The target was the HTH-type transcriptional regulator DdrOC: MSKELANRVKEICSEKGLQMKDLAAIMNVKPESLSRTLNGNPQLSSLENIAKALNIGIADLFADKVENNIIFSSTTPNSLTSIIVYKDKTYIANTLNELLSHVRMICDE

The starting design was a 68-residue minibinder: SNVVEEVDGLPVSLEMEMEEGKALARLTVEGEEYILFMRSKKPMSDFEMRMIVLIVVEMILERYRRRQ

The predicted pose of the binder on its target:
């Protein structure tokens, strides 16, 4: 679990010409703290801060190597189906992009 | 089974259950409830499912942060 996040962050840093210590410096944290976050069970705010520091969307933290060019959008894997229930309304999605569109619509009301 | 109790001072309750390609999450924030159910047709790790849930939760929580 935690190895997957740490490995993904290392991949992104490598693509941007950064080392992990560089990422820690951008985030204004000690490398040990960043390591603990990546190898532990990070809070949502920690994931958001990592994504901001790398100038990526939080969803990019979960793309695997086989799908490096796939963005969590209309072209992402259609292997995921989902249902959101909010205020007795049901929203059905057959792709990750459709799910995220439903969430944006709910949040913009 | 994971619970996130606090995000940036917001009192939130997140209950998650993960099982073999399925995820169920209930988020409660400011008295409002969101239920998310997901099912993957191809193998997807619990980590990937959990992170998608957390992305959705983060998008929802941002709505409430803007109210402050």
């Amino acid at each position: 679990m935690s190895k997957e996040l740490a490995n993904r962050v290392k991949e992104i840093c490598s693509e941007k010409g950064l080392q992990m210590k560089d990422l820690a410096a951008i985030m204004n944290v000690k490398p040990e703290s960043l390591s603990r976050t990546l190898n532990g069970n990070p809070q949502l705010s920690s994931l958001e801060n990592i994504a901001k520091a790398l100038n990526i969307g939080i969803a990019d933290l979960f793309a695997d190597k086989v799908e490096n060019n796939i963005i969590f959008s209309s072209t992402t894997p259609n292997s995921l189906t989902s249902i959101i229930v909010y205020k007795d309304k049901t929203y059905i999605a057959n792709t990750l992009n459709e799910l995220l569109s439903h969430v944006r619509m709910i949040c913009d009301e | 089974s994971n619970v996130v109790e606090e995000v940036d001072g917001l009192p939130v309750s997140l209950e998650m259950e993960m099982e073999e390609g399925k995820a169920l999450a209930r988020l409660t924030v400011e008295g409002e409830e969101y239920i998310l159910f997901m099912r993957s047709k191809k193998p997807m790790s619990d980590f990937e499912m959990r992170m998608i849930v957390l992305i959705v939760v983060e998008m929802i929580l941002e709505r409430y942060r803007r109210r402050q």

The site combined a strand with a largely hydrophobic helical surface. The binder's fourth strand paired with target residues Thr81, Ile83 and Val85, while its helix lay against target Leu44, Leu47, Phe62, Leu99 and Val103. All structures and effects on binding here are a computer model's estimates, not measurements. Each variant was made from the best design so far, called the parent, and residues belong to the binder unless assigned to the target.

The first variant changed Glu32 to Gln, Leu36 to Asp and Ile52 to Arg. On the strand, Glu32 had engaged target Tyr86 and Lys87, and Leu36 target Leu99; helical Ile52 had grazed target Leu80, Leu96 and Leu99. Put simply, the changes were predicted to make the binder stick far less tightly. No reliable complex emerged, plausibly because charges had been placed among the target's leucines.

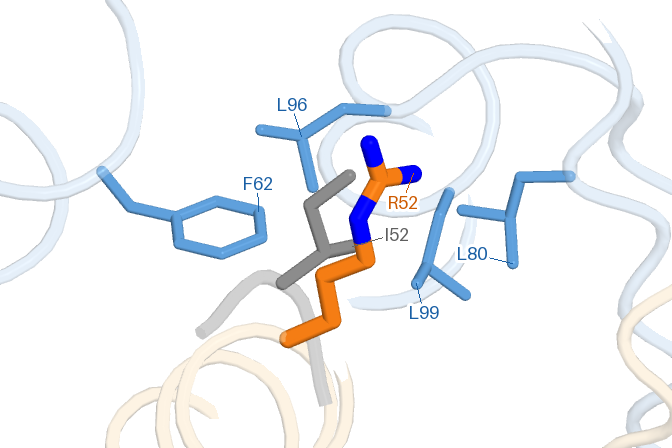
Ile52 to Arg, with the old side chain gray, the new one orange, and target Phe62, Leu80, Leu96 and Leu99 blue. Only one of the repeated predictions is pictured each time, with dashes for its possible hydrogen bonds; the text counts only contacts that most of the models share.

Ile35 to Val came with Lys42 to Glu. Ile35 had paired with target Val85, and loop residue Lys42 had rested on target Ser79. Binding was expected to be on par with that of the parent, which was retained. Both contacts survived, suggesting that neither required the original side chain.

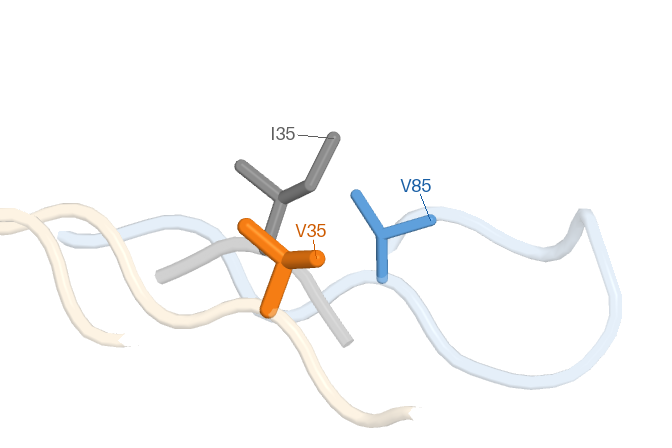
Ile35 to Val, beside target Val85.

Next came Phe37 to Glu and Met49 to Phe. Phe37 had paired with target Ile83, while helical Met49 had only brushed target Leu80. The variant was predicted to be better able to bind, and became the parent. Both positions kept their contacts, leaving the gain without a clear explanation. Elsewhere, Val7 reached target Glu48 and Met51 target Ile71, while Ile55 left target Phe72.

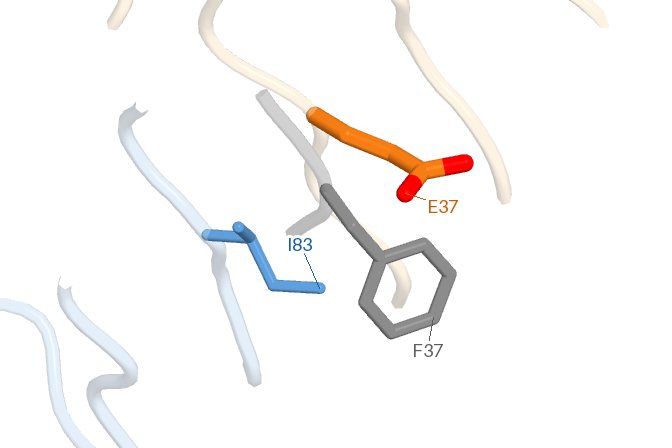
Phe37 to Glu, beside target Ile83.

Leu14 to Trp, Tyr34 to Ile and Val56 to Phe replaced residues lying against target Leu44, Tyr86, and Leu99 with Val103, respectively. The modelled interface became far weaker, and the parent stood. The binder could not be placed with confidence; the larger rings may have crowded the site.

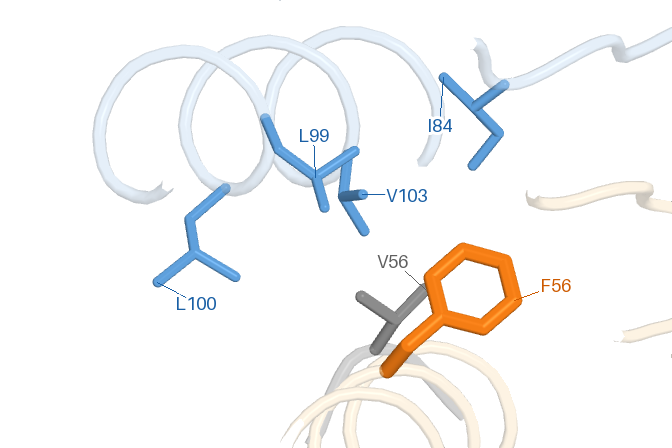
Val56 to Phe, overlaid on the parent's pose, with target Ile84, Leu99, Leu100 and Val103.

Leu54 to Met altered a single helical residue, which had touched target Leu47 and Phe62. Predicted binding surpassed the parent's, and the change was kept. Met54 lay against target Ile58, Ala59 and Phe62, and its helical neighbors found new contacts, although Arg50 and Val56 lost some. The longer, flexible side chain probably fitted this hydrophobic patch better.

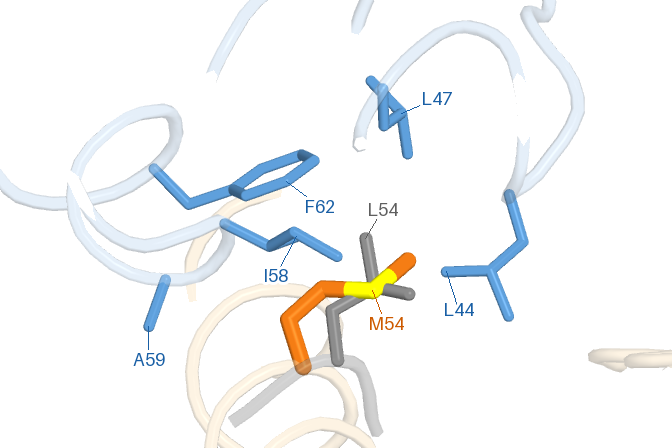
Leu54 to Met, among target Leu44, Leu47, Ile58, Ala59 and Phe62.

Leu14 to Ile, Met38 to Leu and Met59 to Gln followed. The old residues had touched target Leu44, Ser82, and Val103 with Arg104, respectively. Following these changes, the binder was expected to bind less tightly, and they were dropped. Gln59 hydrogen-bonded to the backbone of target Leu100, but Ile14 and Leu38 made only glancing contact. The new bond perhaps could not repay the lost packing.

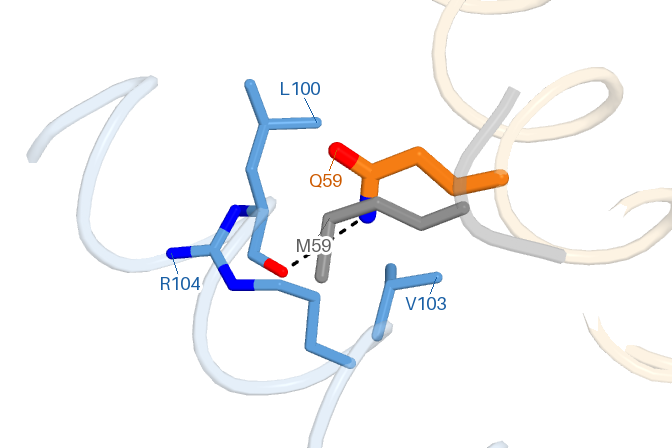
Met59 to Gln, near target Leu100, Val103 and Arg104.

Arg39 to Ala accompanied Ile55 to Gln. Arg39 had paired with target Thr81, and helical Ile55 had touched target Leu100. In the model, these changes made the binder stick more tightly, and both were carried forward. Ala39 added backbone hydrogen bonding to target Thr81, and Gln55 settled against target Ala59. Either could have supplied the gain.

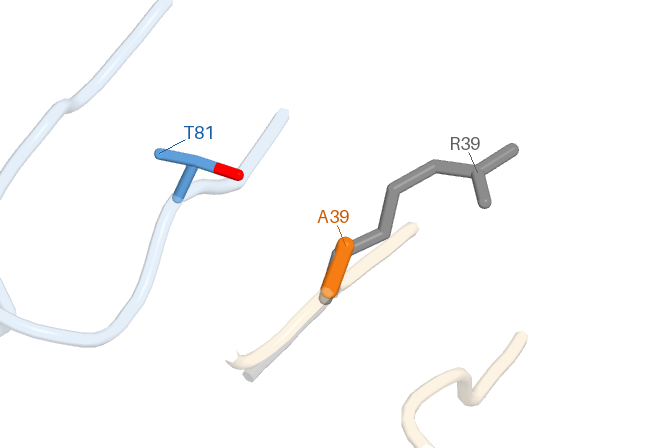
Arg39 to Ala, beside target Thr81.

Another variant combined Val3 to Pro, Ile35 to Val and Glu58 to Gln. Val3 had grazed target Gln43, Ile35 had paired with target Val85, and helical Glu58 had met target Gly57 and the Ile58 backbone. Expected binding was stronger, making this the new parent. Pro3 and Val35 kept the old contacts, while Gln58 hydrogen-bonded to the backbones of target Ile58 and Ala59. An amide, able to donate as well as accept hydrogen bonds, may have suited this spot, though it was not tested alone.

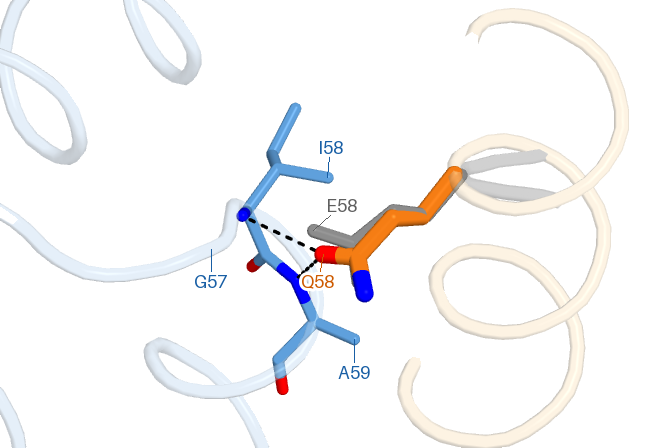
Glu58 to Gln, with target Gly57, Ile58 and Ala59.

Met38 to His was tried with Gln55 to Ser. Met38 had lain loosely along target Leu80 to Ser82, and Gln55 against target Ala59. The variant was judged computationally to be less able to bind, and was set aside. His38 touched target Leu80 and hydrogen-bonded to target Ser82, but Ala39 lost its added bond and the short Ser55 scarcely reached the target. Those losses probably dominated.

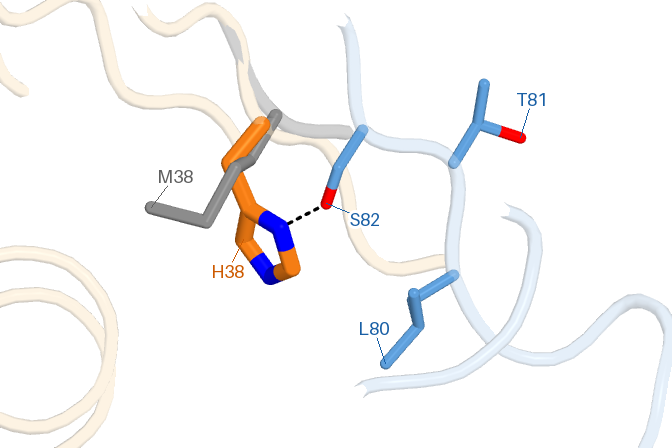
Met38 to His, beside target Leu80, Thr81 and Ser82.

Val7 to Ile, Arg50 to Met and Met51 to Gly came together. On the first strand, Val7 had touched target Leu44, Ser45 and Glu48. On the helix, Arg50 had met target Met1 and Phe62, and Met51 target Phe62, Ala63 and Ile71. The computed interface became stronger, and all three were kept. Ile7 and Met50 retained their partners, and Gly51 gave up nearly all contact, while Met54 reached target Leu44 and Ile60 target Cys107. Removing bulk and charge may have let the helix seat better.

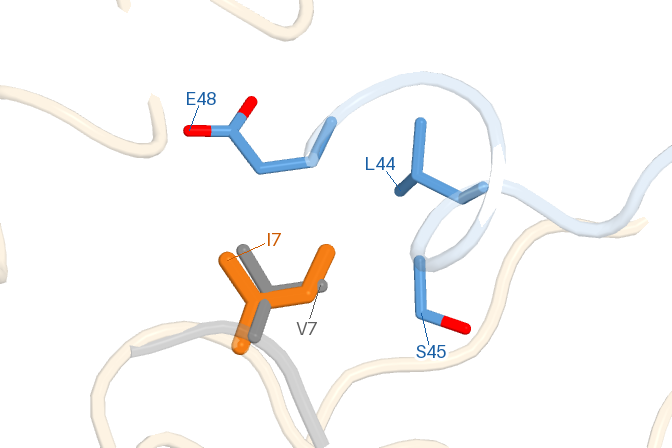
Val7 to Ile, against target Leu44, Ser45 and Glu48.

Ile7 to Leu was then combined with Ile52 to Leu and Arg63 to Gln. Ile7 had held the patch around target Ser45, and Ile52 target Leu80 and Leu96. Arg63, late in the helix, had hydrogen-bonded to target Tyr86 and the Ile106 backbone. Predicted binding trailed far behind that of the parent, which stayed. Both leucines preserved their contacts, but Gln63 lost the hydrogen bonds, suggesting that arginine's reach mattered.

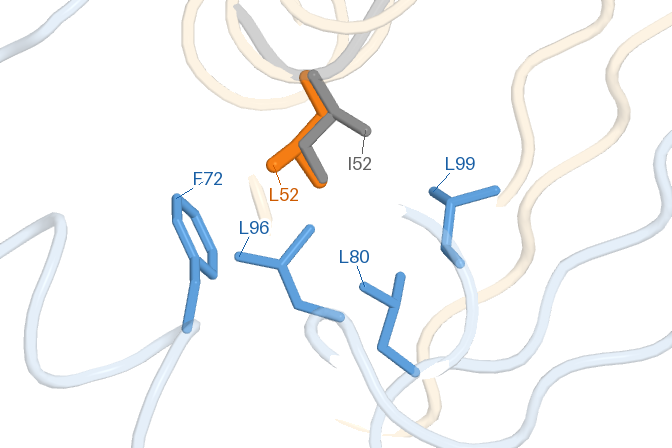
Ile52 to Leu, among target Phe72, Leu80, Leu96 and Leu99.

Tyr34 to Glu, Ala39 to Val and Ile60 to Val replaced partners of target Tyr86, Thr81 and Cys107, respectively. Afterward, the binder was predicted to bind far less tightly, and the changes were discarded. Glu34 met target Ile84 instead, Val39 lost some backbone bonding, and Val60 hardly reached target Cys107. Trading a ring for a charge beside hydrophobic residues was one likely cost.

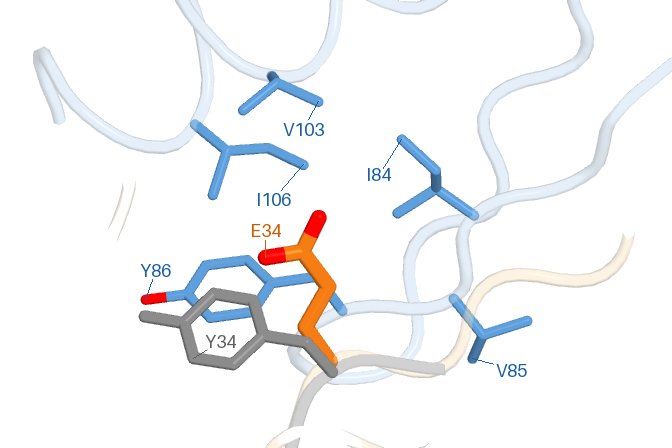
Tyr34 to Glu, near target Ile84, Val85, Tyr86, Val103 and Ile106.

Val35 to Ala came with Glu48 to Lys. Val35 had paired with target Val85, whereas the binder's Glu48 had no stable partner. In short, the modelled binder stuck about as before, and the parent remained. Ala35 kept the pairing, and Lys48 formed a salt bridge with target Glu67 that apparently added little.

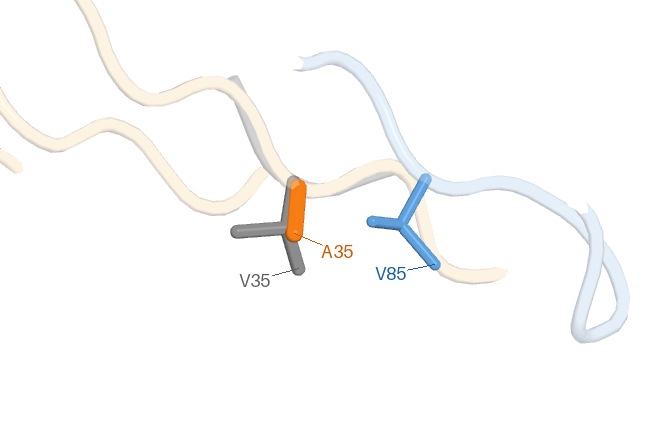
Val35 to Ala, beside target Val85.

Glu37 to Gln removed the charge from the residue paired with target Ile83. Binding was expected to roughly match the parent's, and the change was not adopted. The backbone bond persisted, and the charge seemed dispensable.

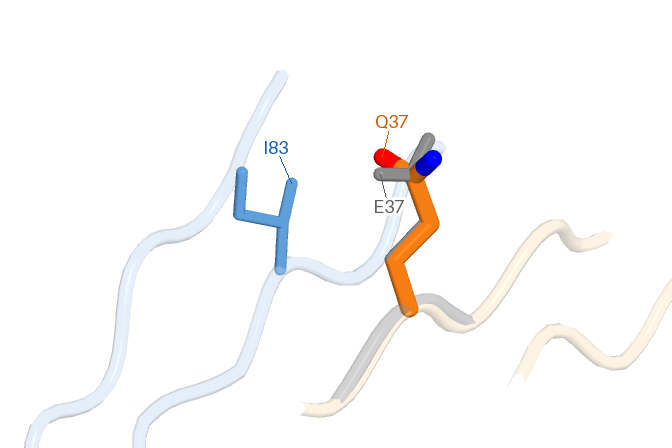
Glu37 to Gln, beside target Ile83.

Ile7 to Val, Glu37 to Leu and Lys42 to Leu altered contacts around target Ser45, Ile83 and Ser79, respectively. The variant was predicted to be about as able to bind, so the parent stood. The contacts remained, and Leu42 also touched target Thr76. These positions appeared tolerant.

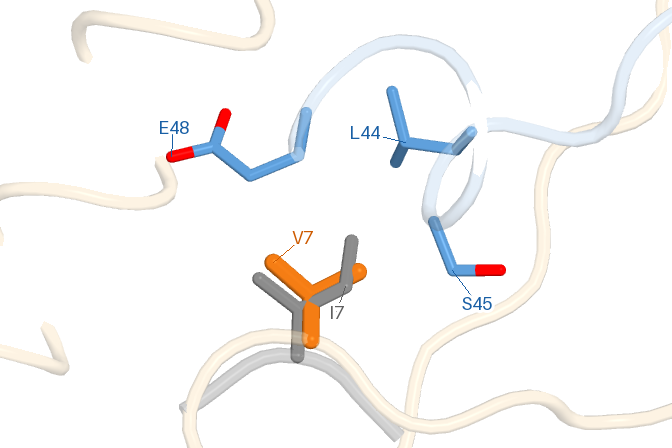
Ile7 to Val, against target Leu44, Ser45 and Glu48.

Glu5 to Val accompanied Lys41 to Pro. Glu5 had touched target Gln43 and hydrogen-bonded to target Leu44 and Ser45, while the Lys41 backbone had bonded to target Ser79. The modelled interface became weaker, and neither change was kept. Both new residues made contact without hydrogen bonds, probably because valine lacks a polar side chain and proline a backbone NH.

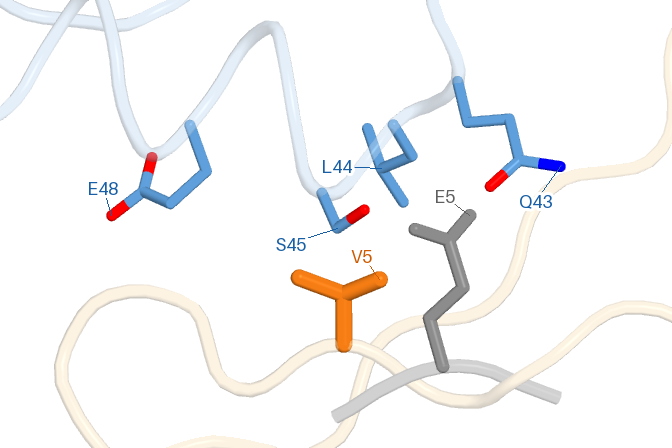
Glu5 to Val, near target Gln43, Leu44, Ser45 and Glu48.

Glu5 to Ser was tried with Lys42 to Thr and Met59 to Thr. The old residues had engaged target Gln43 to Ser45, Ser79, and Val103 with Arg104, respectively. Computed binding fell far below that of the parent, which was retained. The threonines kept their partners, but Ser5, presumably too short, lost the hydrogen bonds. Arg63 also lost its bonds to target Tyr86 and Ile106.

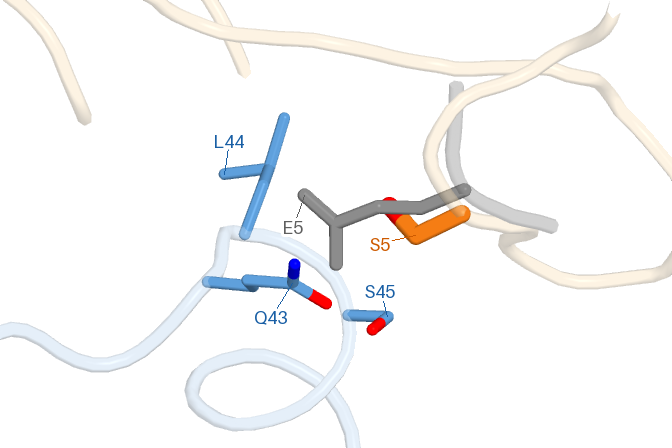
Glu5 to Ser, near target Gln43, Leu44 and Ser45.

Met38 to Ala, Ala39 to Asn and Met54 to Asn were made together. Met38 had touched target Leu80, Ala39 target Thr81, and Met54 target Leu44, Leu47, Ile58 and Phe62. With these changes, the binder was expected to bind far less tightly, and they were rejected. Ala38 made little contact, Asn39 lost some backbone bonding, and Asn54 retained only target Phe62. A short polar residue probably served that hydrophobic patch poorly.

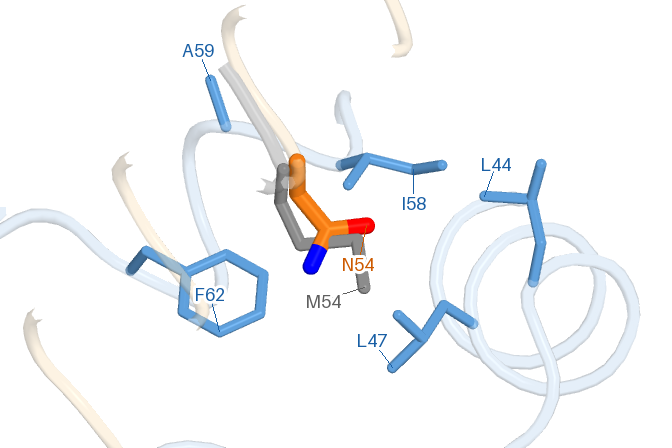
Met54 to Asn, among target Leu44, Leu47, Ile58, Ala59 and Phe62.

The best design, predicted to bind far better than the start, thus carried Pro3, Ile7, Val35, Glu37, Ala39, Phe49, Met50, Gly51, Met54, Gln55 and Gln58: SNPVEEIDGLPVSLEMEMEEGKALARLTVEGEEYVLEMASKKPMSDFEFMGIVMQVVQMILERYRRRQ

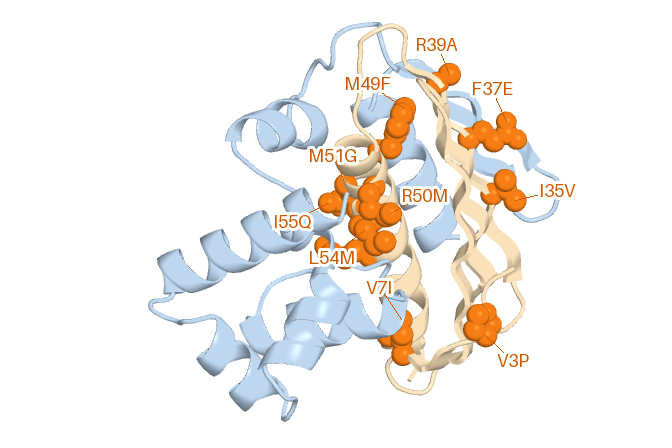
The final complex, with the target pale blue, the binder pale orange, and side chains that differ from the start as orange spheres.

The predictions favored a binder that paired its backbone with target Ser79 to Val85 and laid a helix across the adjoining hydrophobic surface. Along the strand, positions 35 and 37 accepted varied side chains, whereas the best designs kept aromatic Tyr34, hydrophobic Leu36 and Met38, and small Ala39. On the helix, the clearest preference was for long, flexible, nonpolar Met54, the only gain traced to a single change.

Evidence from combined changes also favored Met50 with Gly51, glutamines at 55 and 58, Met59, and hydrogen bonds from Glu5, Arg63 and the backbone of residue 41. It argued against charges at 34, 36 and 52, large rings at 14 and 56, proline at 41, and shorter side chains at 5, 54, 55 and 63.